Mutating an antibody Fv against a putative Halosimplex selenoprotein

The starting design is an antibody Fv whose heavy chain (HC) and light chain (LC) sit across a helix of a putative selenoprotein from Halosimplex and reach a neighbouring strand and loop. All structures and binding outcomes here are computed, not measured.

Target sequence: MTTVTLTYCVPCGFRERALDTQQAILTSLEGQIDRFELVMGDHGVFRVEVGDEIVYDKERDTFDIDAIVRTVRGEL

Starting design: VH: EVKLVESGGGLGQPGGSLRLSCATSGFTLSDYDMNWARQPPGKALEWLGFILAKELGETTEYSASVKGRFTISRDNSQGILYLQMNTLRAEDSATYYCARQDKVKIDYWGQGTSVTVSS VL: DVLMTQTPLSLPVSLGDQASISCRFSQSSLSSNRDRFFEWYLQKSGQSPKLLIYKASKRASGVPDRFSGSGSGTDFTLKISRVEAEDLGVYYCFQDDGKSGTFGGGTKLEIK

A model of the two together, with the target as the first chain:
């Protein structure tokens, strides 16, 4: 079972960014994903995971939706 | 058997154009990311750009050294990848390779085609 | 921009020696996907490059087990436990950050 998880900081105002990111991932890859989870967090978090593998972390990576989608594909 | 064959190299003039082809066989071209790289004589490999698989919208990206001058495209029905090289410079003289990428790994390379841009 | 340094540039060996090749990234260019898109290639004289290692440590099909890749984050190493004549050539590391790729400067493995 392949789960993609997107965790975002609610008080930071990241909801629109999270939904845009989810839409981009699902548009290209939904046929290879069993579950997509949006997780409400705090403290500036914005992170995308495939299973237990972190594929994007705002703390370490430049935000680029196309790169995120490509990296998610690489873990499927 | 996966096979990649570059062609279209040769002599170019500064400011001119050349179009390279990469004929592919043994796989469905649209399912794969495809890369171009080059190697000037006696020098290191240089990545030039990619075109992503059809599932990712065939988005292209380029190295800074060629962005705005080179364009990657492909004809999925014919199985041919292209590199359009405009505004040629002497520094573009190199052997050019196409390479197939299966998600995270670039697993097959062509034999290369030589481009010489007169100075 | 990511700074990637491949060392050494030339590695003279005798057949049967152990060889070690390194690629290092600047600490300021950390990336969550660097290990995932990190590869090693061998280019023998007059040939196109051939994939040896992907995902930093996974051997490509048909690659002998004397080749091993290791490392994560900023430091990556390719080791050859016993160099054979077929291993001579130029080795390149390659990293793709999800958007663009970079080759290392190459390491020529050659006979002393």
């Amino acid at each position: 079972m392949t789960t993609v998880t997107l965790t975002y900081c609610v008080p930071c105002g990241f909801r629109e960014r999270a939904l845009d990111t989810q839409q981009a991932i699902l548009t290209s890859l939904e046929g290879q994903i069993d579950r997509f989870e949006l997780v409400m967090g705090d403290h500036g978090v914005f992170r995308v995971e495939v299973g237990d593998e972190i594929v994007y972390d705002k703390e370490r990576d430049t935000f680029d939706i196309d790169a995120i989608v490509r990296t998610v594909r690489g873990e499927l | 058997e996966v096979k990649l064959v570059e062609s279209g190299g040769g002599l170019g003039q500064p400011g001119g154009s050349l179009r390279l082809s990469c004929a592919t066989s043994g796989f469905t071209l649209s399912d794969y990311d495809m890369n171009w790289a080059r190697q000037p004589p006696g020098k290191a490999l240089e990545w030039l750009g990619f075109i992503l698989a059809k599932e990712l919208g065939e988005t292209t990206e380029y190295s800074a050294s060629v962005k705005g001058r080179f364009t990657i495209s492909r004809d999925n029905s014919q199985g041919i990848l292209y590199l359009q090289m405009n505004t040629l410079r002497a520094e573009d003289s190199a052997t050019y390779y196409c390479a197939r990428q299966d998600k995270v790994k670039i697993d097959y390379w062509g034999q290369g085609t030589s481009v010489t841009v007169s100075s | 921009d990511v700074l990637m340094t491949q060392t050494p540039l030339s590695l003279p060996v005798s057949l049967g020696d152990q060889a070690s090749i390194s690629c290092r990234f600047s600490q300021s260019s950390l990336s969550s996907n660097r290990d995932r898109f990190f590869e090693w290639y061998l280019q023998k004289s007059g040939q196109s490059p051939k994939l040896l290692i992907y995902k930093a440590s996974k051997r490509a099909s048909g690659v002998p087990d004397r080749f091993s890749g290791s490392g994560s984050g900023t430091d990556f190493t390719l080791k050859i436990s016993r160099v054979e004549a077929e291993d001579l050539g130029v080795y390149y590391c390659f990293q793709d950050d999800g958007k663009s790729g970079t080759f290392g400067g190459g390491t020529k493995l050659e006979i002393k």

Numbering is sequential along each chain, and residues without an HC or LC label belong to the target. On the helix, Arg70 forms salt bridges with HC Asp33 and LC Asp96 and rests against HC Phe50, Leu52 and Leu56. Arg73 also pairs with HC Asp33. LC CDR1 stretches from Asp61 to Glu75, and LC Lys99 pairs with Asp64. Each mutant is made from and compared with the incumbent, the best design so far.

LC Phe37, in CDR1, packs against Thr71. Is LC Phe37→Asp a predicted gain, a loss or neutral for binding? A loss. The aspartate finds no steady partner, and neighbouring hydrogen bonds to Thr71 and Arg70 disappear. It is probably too short to reach the helix.

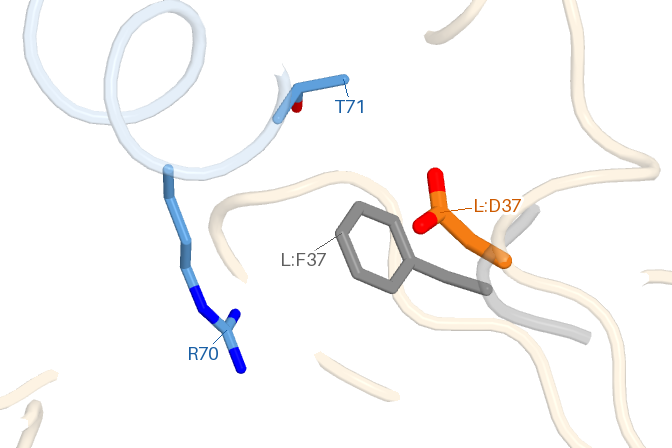
LC Phe37→Asp near target Arg70 and Thr71, with the old side chain gray, the new one orange and target residues blue. The close-ups each come from a single predicted structure, whose polar contacts are dashed; the text counts only contacts that most of the models share.

True or false: LC Phe37→Arg, replacing the same ring against Thr71, is predicted to favor binding. True, and this mutant becomes the incumbent. The arginine hydrogen-bonds to Thr71 while LC Asn33 switches from Thr71 to the Val55 backbone, and HC Glu55 gains a salt bridge with Arg73. A long polar side chain seems to suit the threonine's hydroxyl.

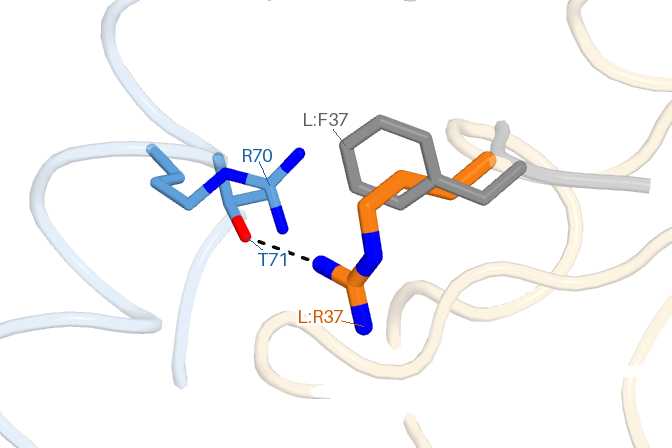
LC Phe37→Arg near target Arg70 and Thr71.

HC Lys103, in CDR3, lies against Arg73 and hydrogen-bonds to the Leu76 backbone. Is the HC Lys103→Glu mutant predicted to bind more tightly than the incumbent? No, far more weakly. No reliable pose emerges. Glutamate cannot donate that hydrogen bond and may be repelled by the target's acidic C-terminal end.

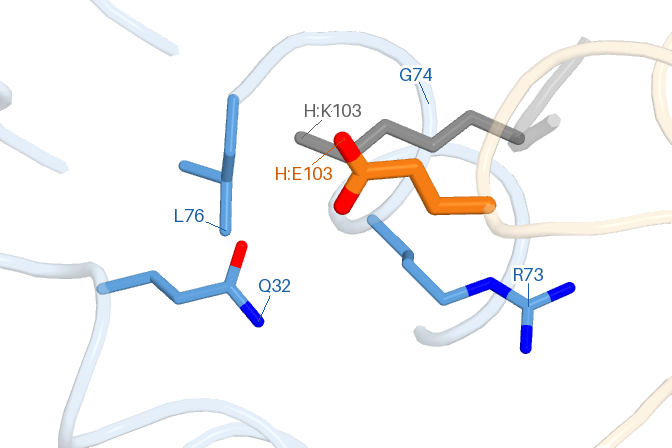
HC Lys103→Glu with target Gln32, Arg73, Gly74 and Leu76.

LC Leu30, in CDR1, rests on Arg60. Could LC Leu30→Phe boost predicted affinity? No, it likely reduces it. The ring also rests on Arg60, and HC Lys103 gains a hydrogen bond to Gln32, so the contacts do not explain the drop.

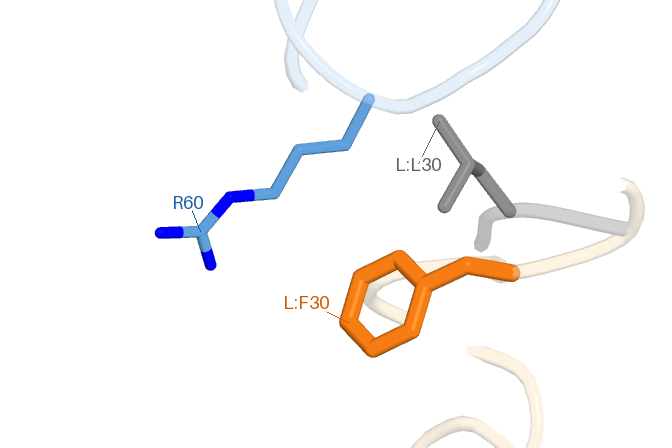
LC Leu30→Phe beside target Arg60.

LC Gly98, in CDR3, hydrogen-bonds to Arg70 through its backbone. Would modelled binding be better or worse after LC Gly98→Leu? Much worse. Leucine keeps the bond and packs against Ala67 and Arg70, but LC CDR1 loses packing with Glu53, Val55 and Arg60. Its length may push that loop out of place.

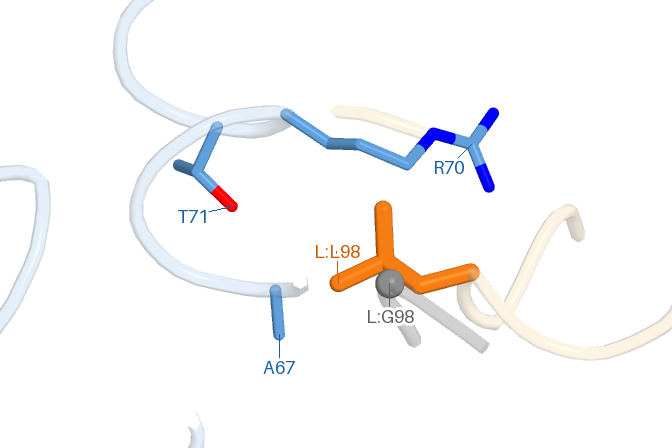
LC Gly98→Leu with target Ala67, Arg70 and Thr71.

HC Lys103 still touches Arg73 and the Leu76 backbone. Is HC Lys103→Arg a computed gain, a loss or neutral? Neutral, so lysine stays. Arginine hydrogen-bonds to Gln32 and the Arg73 backbone but brings its charge close to Arg73, effects that may cancel. Either positive hydrogen-bond donor appears acceptable here.

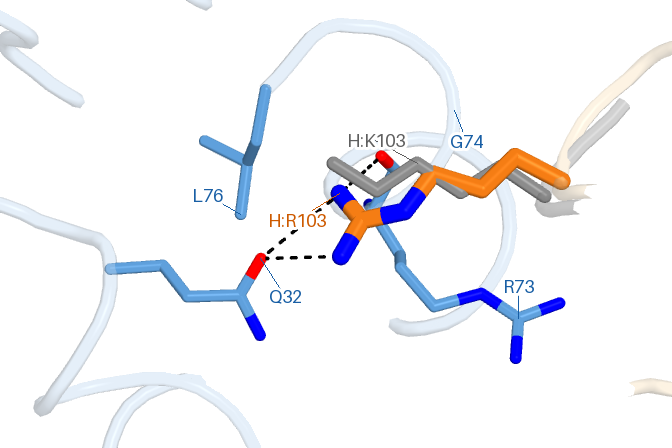
HC Lys103→Arg with target Gln32, Arg73, Gly74 and Leu76.

LC Asp35, in CDR1, has no steady target contact. True or false: LC Asp35→Arg is expected to favor binding. False; it is expected to disfavor binding strongly. The complex cannot be placed with confidence. Target contacts offer no explanation, though the aspartate may help shape a loop that already holds several arginines.

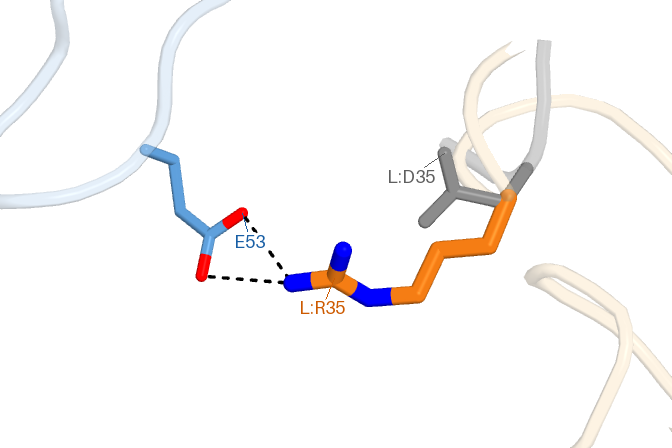
LC Asp35→Arg with target Glu53.

LC Gly101, in CDR3, also lacks a steady contact. Does the LC Gly101→Ala mutant bind more tightly in the prediction? No, binding is essentially unchanged, and glycine stays. The added methyl group finds no partner either, which probably explains the indifference.

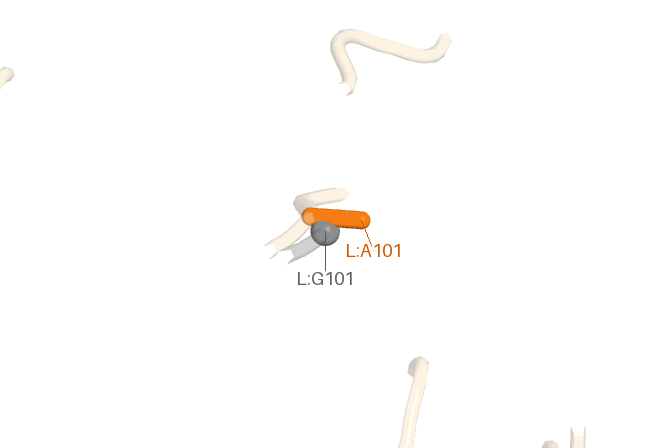
LC Gly101→Ala, with no target residue close enough to draw.

HC Leu52, in CDR2, packs against Arg70. Could HC Leu52→Asp raise predicted affinity? No, it likely stays level, and leucine is kept. The aspartate forms a salt bridge with Arg70, but HC Asp33 and LC Asp96 lose theirs. The new acid seems to displace existing partners instead of adding to them.

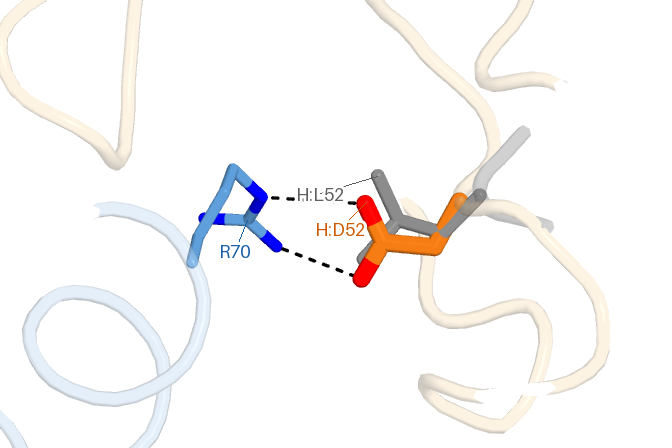
HC Leu52→Asp beside target Arg70.

HC Leu56, in CDR2, lies against Arg70 and Arg73. Would the Fv be expected to bind better or worse after HC Leu56→Ile? Worse. Isoleucine keeps both contacts and adds Val69, yet the HC Glu55 salt bridge with Arg73 and the LC Lys55 hydrogen bond to Gly74 vanish. Branching nearer the backbone may shift how the helix sits.

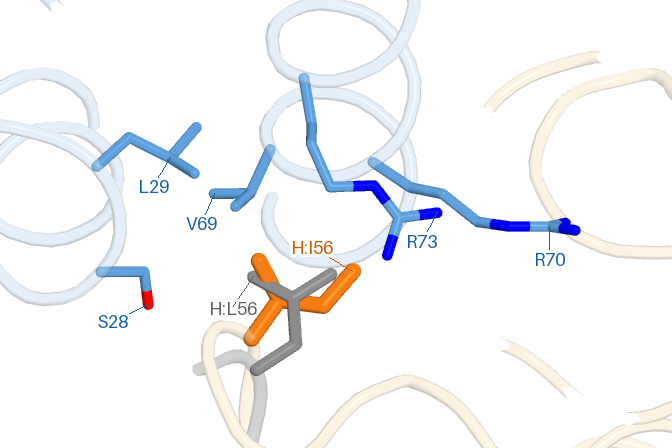
HC Leu56→Ile with target Ser28, Leu29, Val69, Arg70 and Arg73.

LC Ser32, in CDR1, touches Arg60 and hydrogen-bonds to Asp61 through side chain and backbone. Is LC Ser32→Asp a predicted gain, a loss or neutral? A large loss. The aspartate only grazes Arg60, the Asp61 bonds are gone, and other LC contacts with Val55, Gly74 and Glu75 fall away. Repulsion from Asp61 is a likely cause.

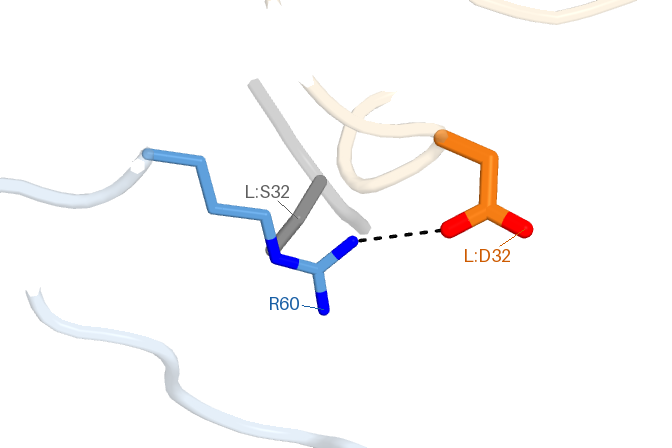
LC Ser32→Asp near target Arg60, with the old binder laid onto the new pose.

LC Gly98 still offers Arg70 only a backbone hydrogen bond. True or false: LC Gly98→Val is predicted to favor binding. True, and this mutant takes over as the incumbent. Valine keeps the bond and nestles against Ala67, Arg70 and Thr71, although LC Leu30 and Ser32 loosen their packing on Arg60. The space seems to fit a compact hydrophobic side chain but not the longer leucine.

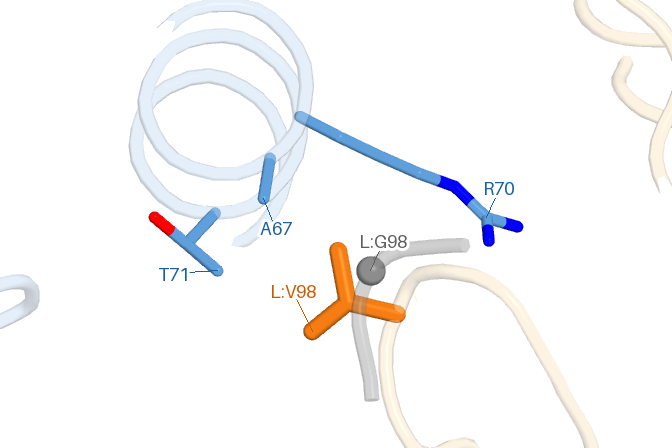
LC Gly98→Val with target Ala67, Arg70 and Thr71.

HC Val104, in CDR3, packs against Gly74. Is the HC Val104→Pro mutant computed to bind more tightly? No, more weakly. Proline scarcely reaches Gly74, and HC Lys103 loses its bond to the Leu76 backbone. The rigid ring may reshape the loop.

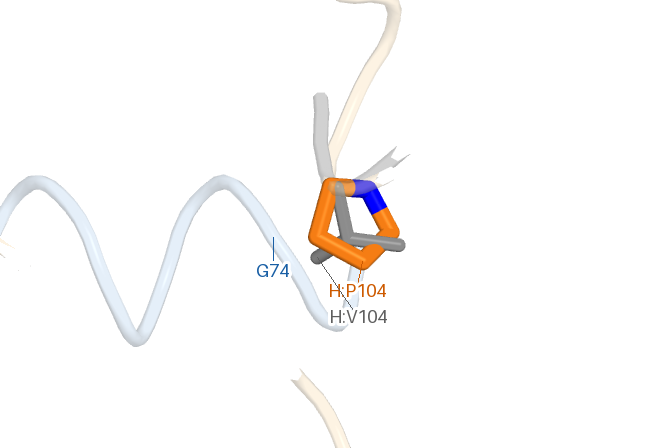
HC Val104→Pro beside target Gly74.

HC Ala53, in CDR2, only brushes Arg73. Could HC Ala53→Arg boost modelled affinity? No, it likely cuts it sharply. The prediction yields no trustworthy arrangement. A bulky positive side chain may both crowd and repel Arg73.

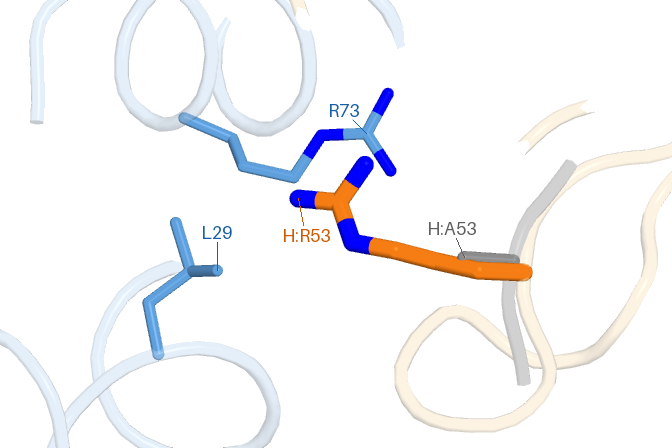
HC Ala53→Arg with target Leu29 and Arg73, the mutant laid onto the earlier design's pose.

With LC Val98 in place, LC Leu30 makes only glancing contact with Arg60. Would predicted binding be better or worse after LC Leu30→Phe now? Better, making this mutant the incumbent. The ring packs against Asp64 and Ala67, while LC Ser29 and Ser31 gain backbone hydrogen bonds to Thr62 and Asp61. The same mutation lost ground earlier, and only LC Val98 differs, so the valine probably positions the loop to give the ring a new site.

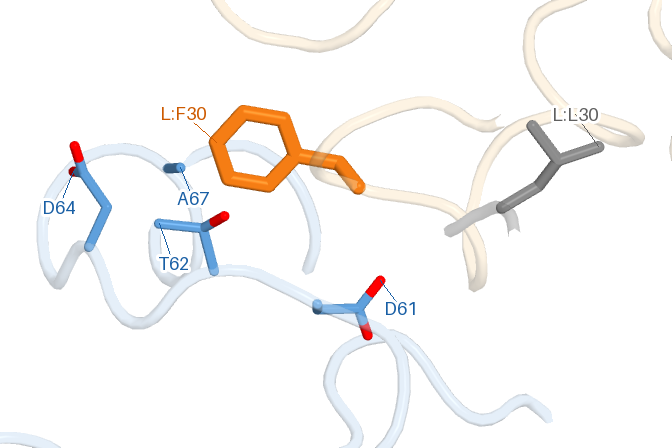
LC Leu30→Phe with target Asp61, Thr62, Asp64 and Ala67, the old binder laid onto the new pose.

LC Ser32 now touches Ile54 and Val55 and hydrogen-bonds to Arg60 and Asp61. Is LC Ser32→Ala an expected gain, a loss or neutral? A loss. Only the backbone bond to Asp61 survives there, and LC Phe30 slips off Asp64. Together with the aspartate result, this suggests the site needs a small, uncharged hydroxyl.

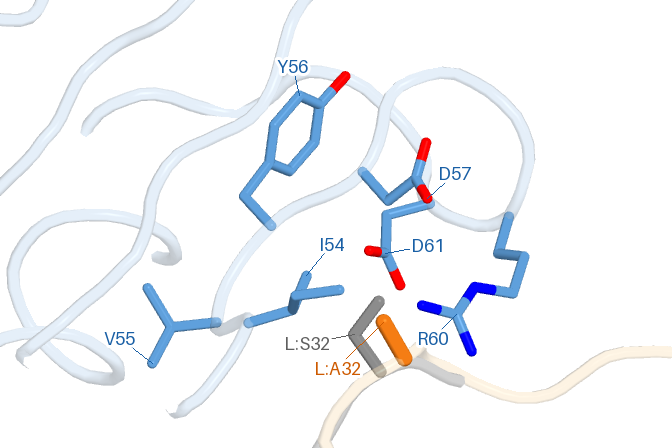
LC Ser32→Ala with target Ile54, Val55, Arg60 and Asp61.

The best design carries LC Phe37→Arg, Gly98→Val and Leu30→Phe, and is predicted to bind far better than the start, with a confidently modelled interface.

Final design: VH: EVKLVESGGGLGQPGGSLRLSCATSGFTLSDYDMNWARQPPGKALEWLGFILAKELGETTEYSASVKGRFTISRDNSQGILYLQMNTLRAEDSATYYCARQDKVKIDYWGQGTSVTVSS VL: DVLMTQTPLSLPVSLGDQASISCRFSQSSFSSNRDRRFEWYLQKSGQSPKLLIYKASKRASGVPDRFSGSGSGTDFTLKISRVEAEDLGVYYCFQDDVKSGTFGGGTKLEIK

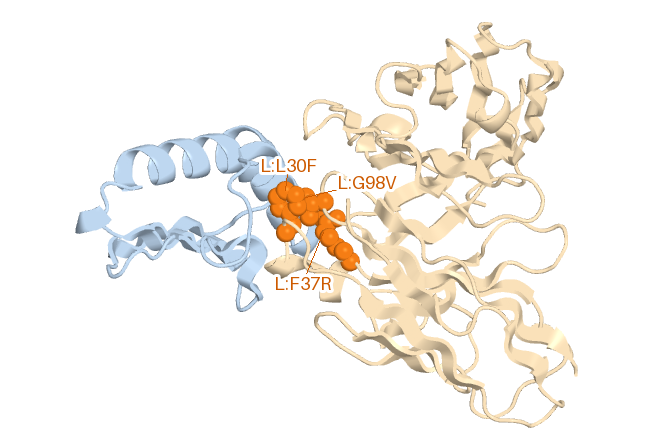
The whole final complex, with the target pale blue, the binder pale orange and side chains that differ from the start as orange spheres.

The predictions favor surrounding Arg70 and Arg73 with acids (HC Asp33, HC Glu55, LC Asp96) and hydrophobic side chains (HC Phe50, Leu52, Leu56). Toward the target's C-terminus, they favor a positive donor at HC 103 and valine over proline at HC 104, while LC Arg36 and Lys99 pair with the acidic Glu53, Glu75 and Asp64. Near Ala67 they favor valine at LC 98 and, with it, phenylalanine at LC 30. Serine suits LC 32, facing Arg60 and Asp61. Arginine is preferred at LC 37, though in the final model it lies near the like-charged Arg70 without its Thr71 bond, so the reason is uncertain. The predictions disfavor acids at LC 32, LC 37 and HC 103, arginine at HC 53 and LC 35, alanine at LC 32, leucine at LC 98 and isoleucine at HC 56.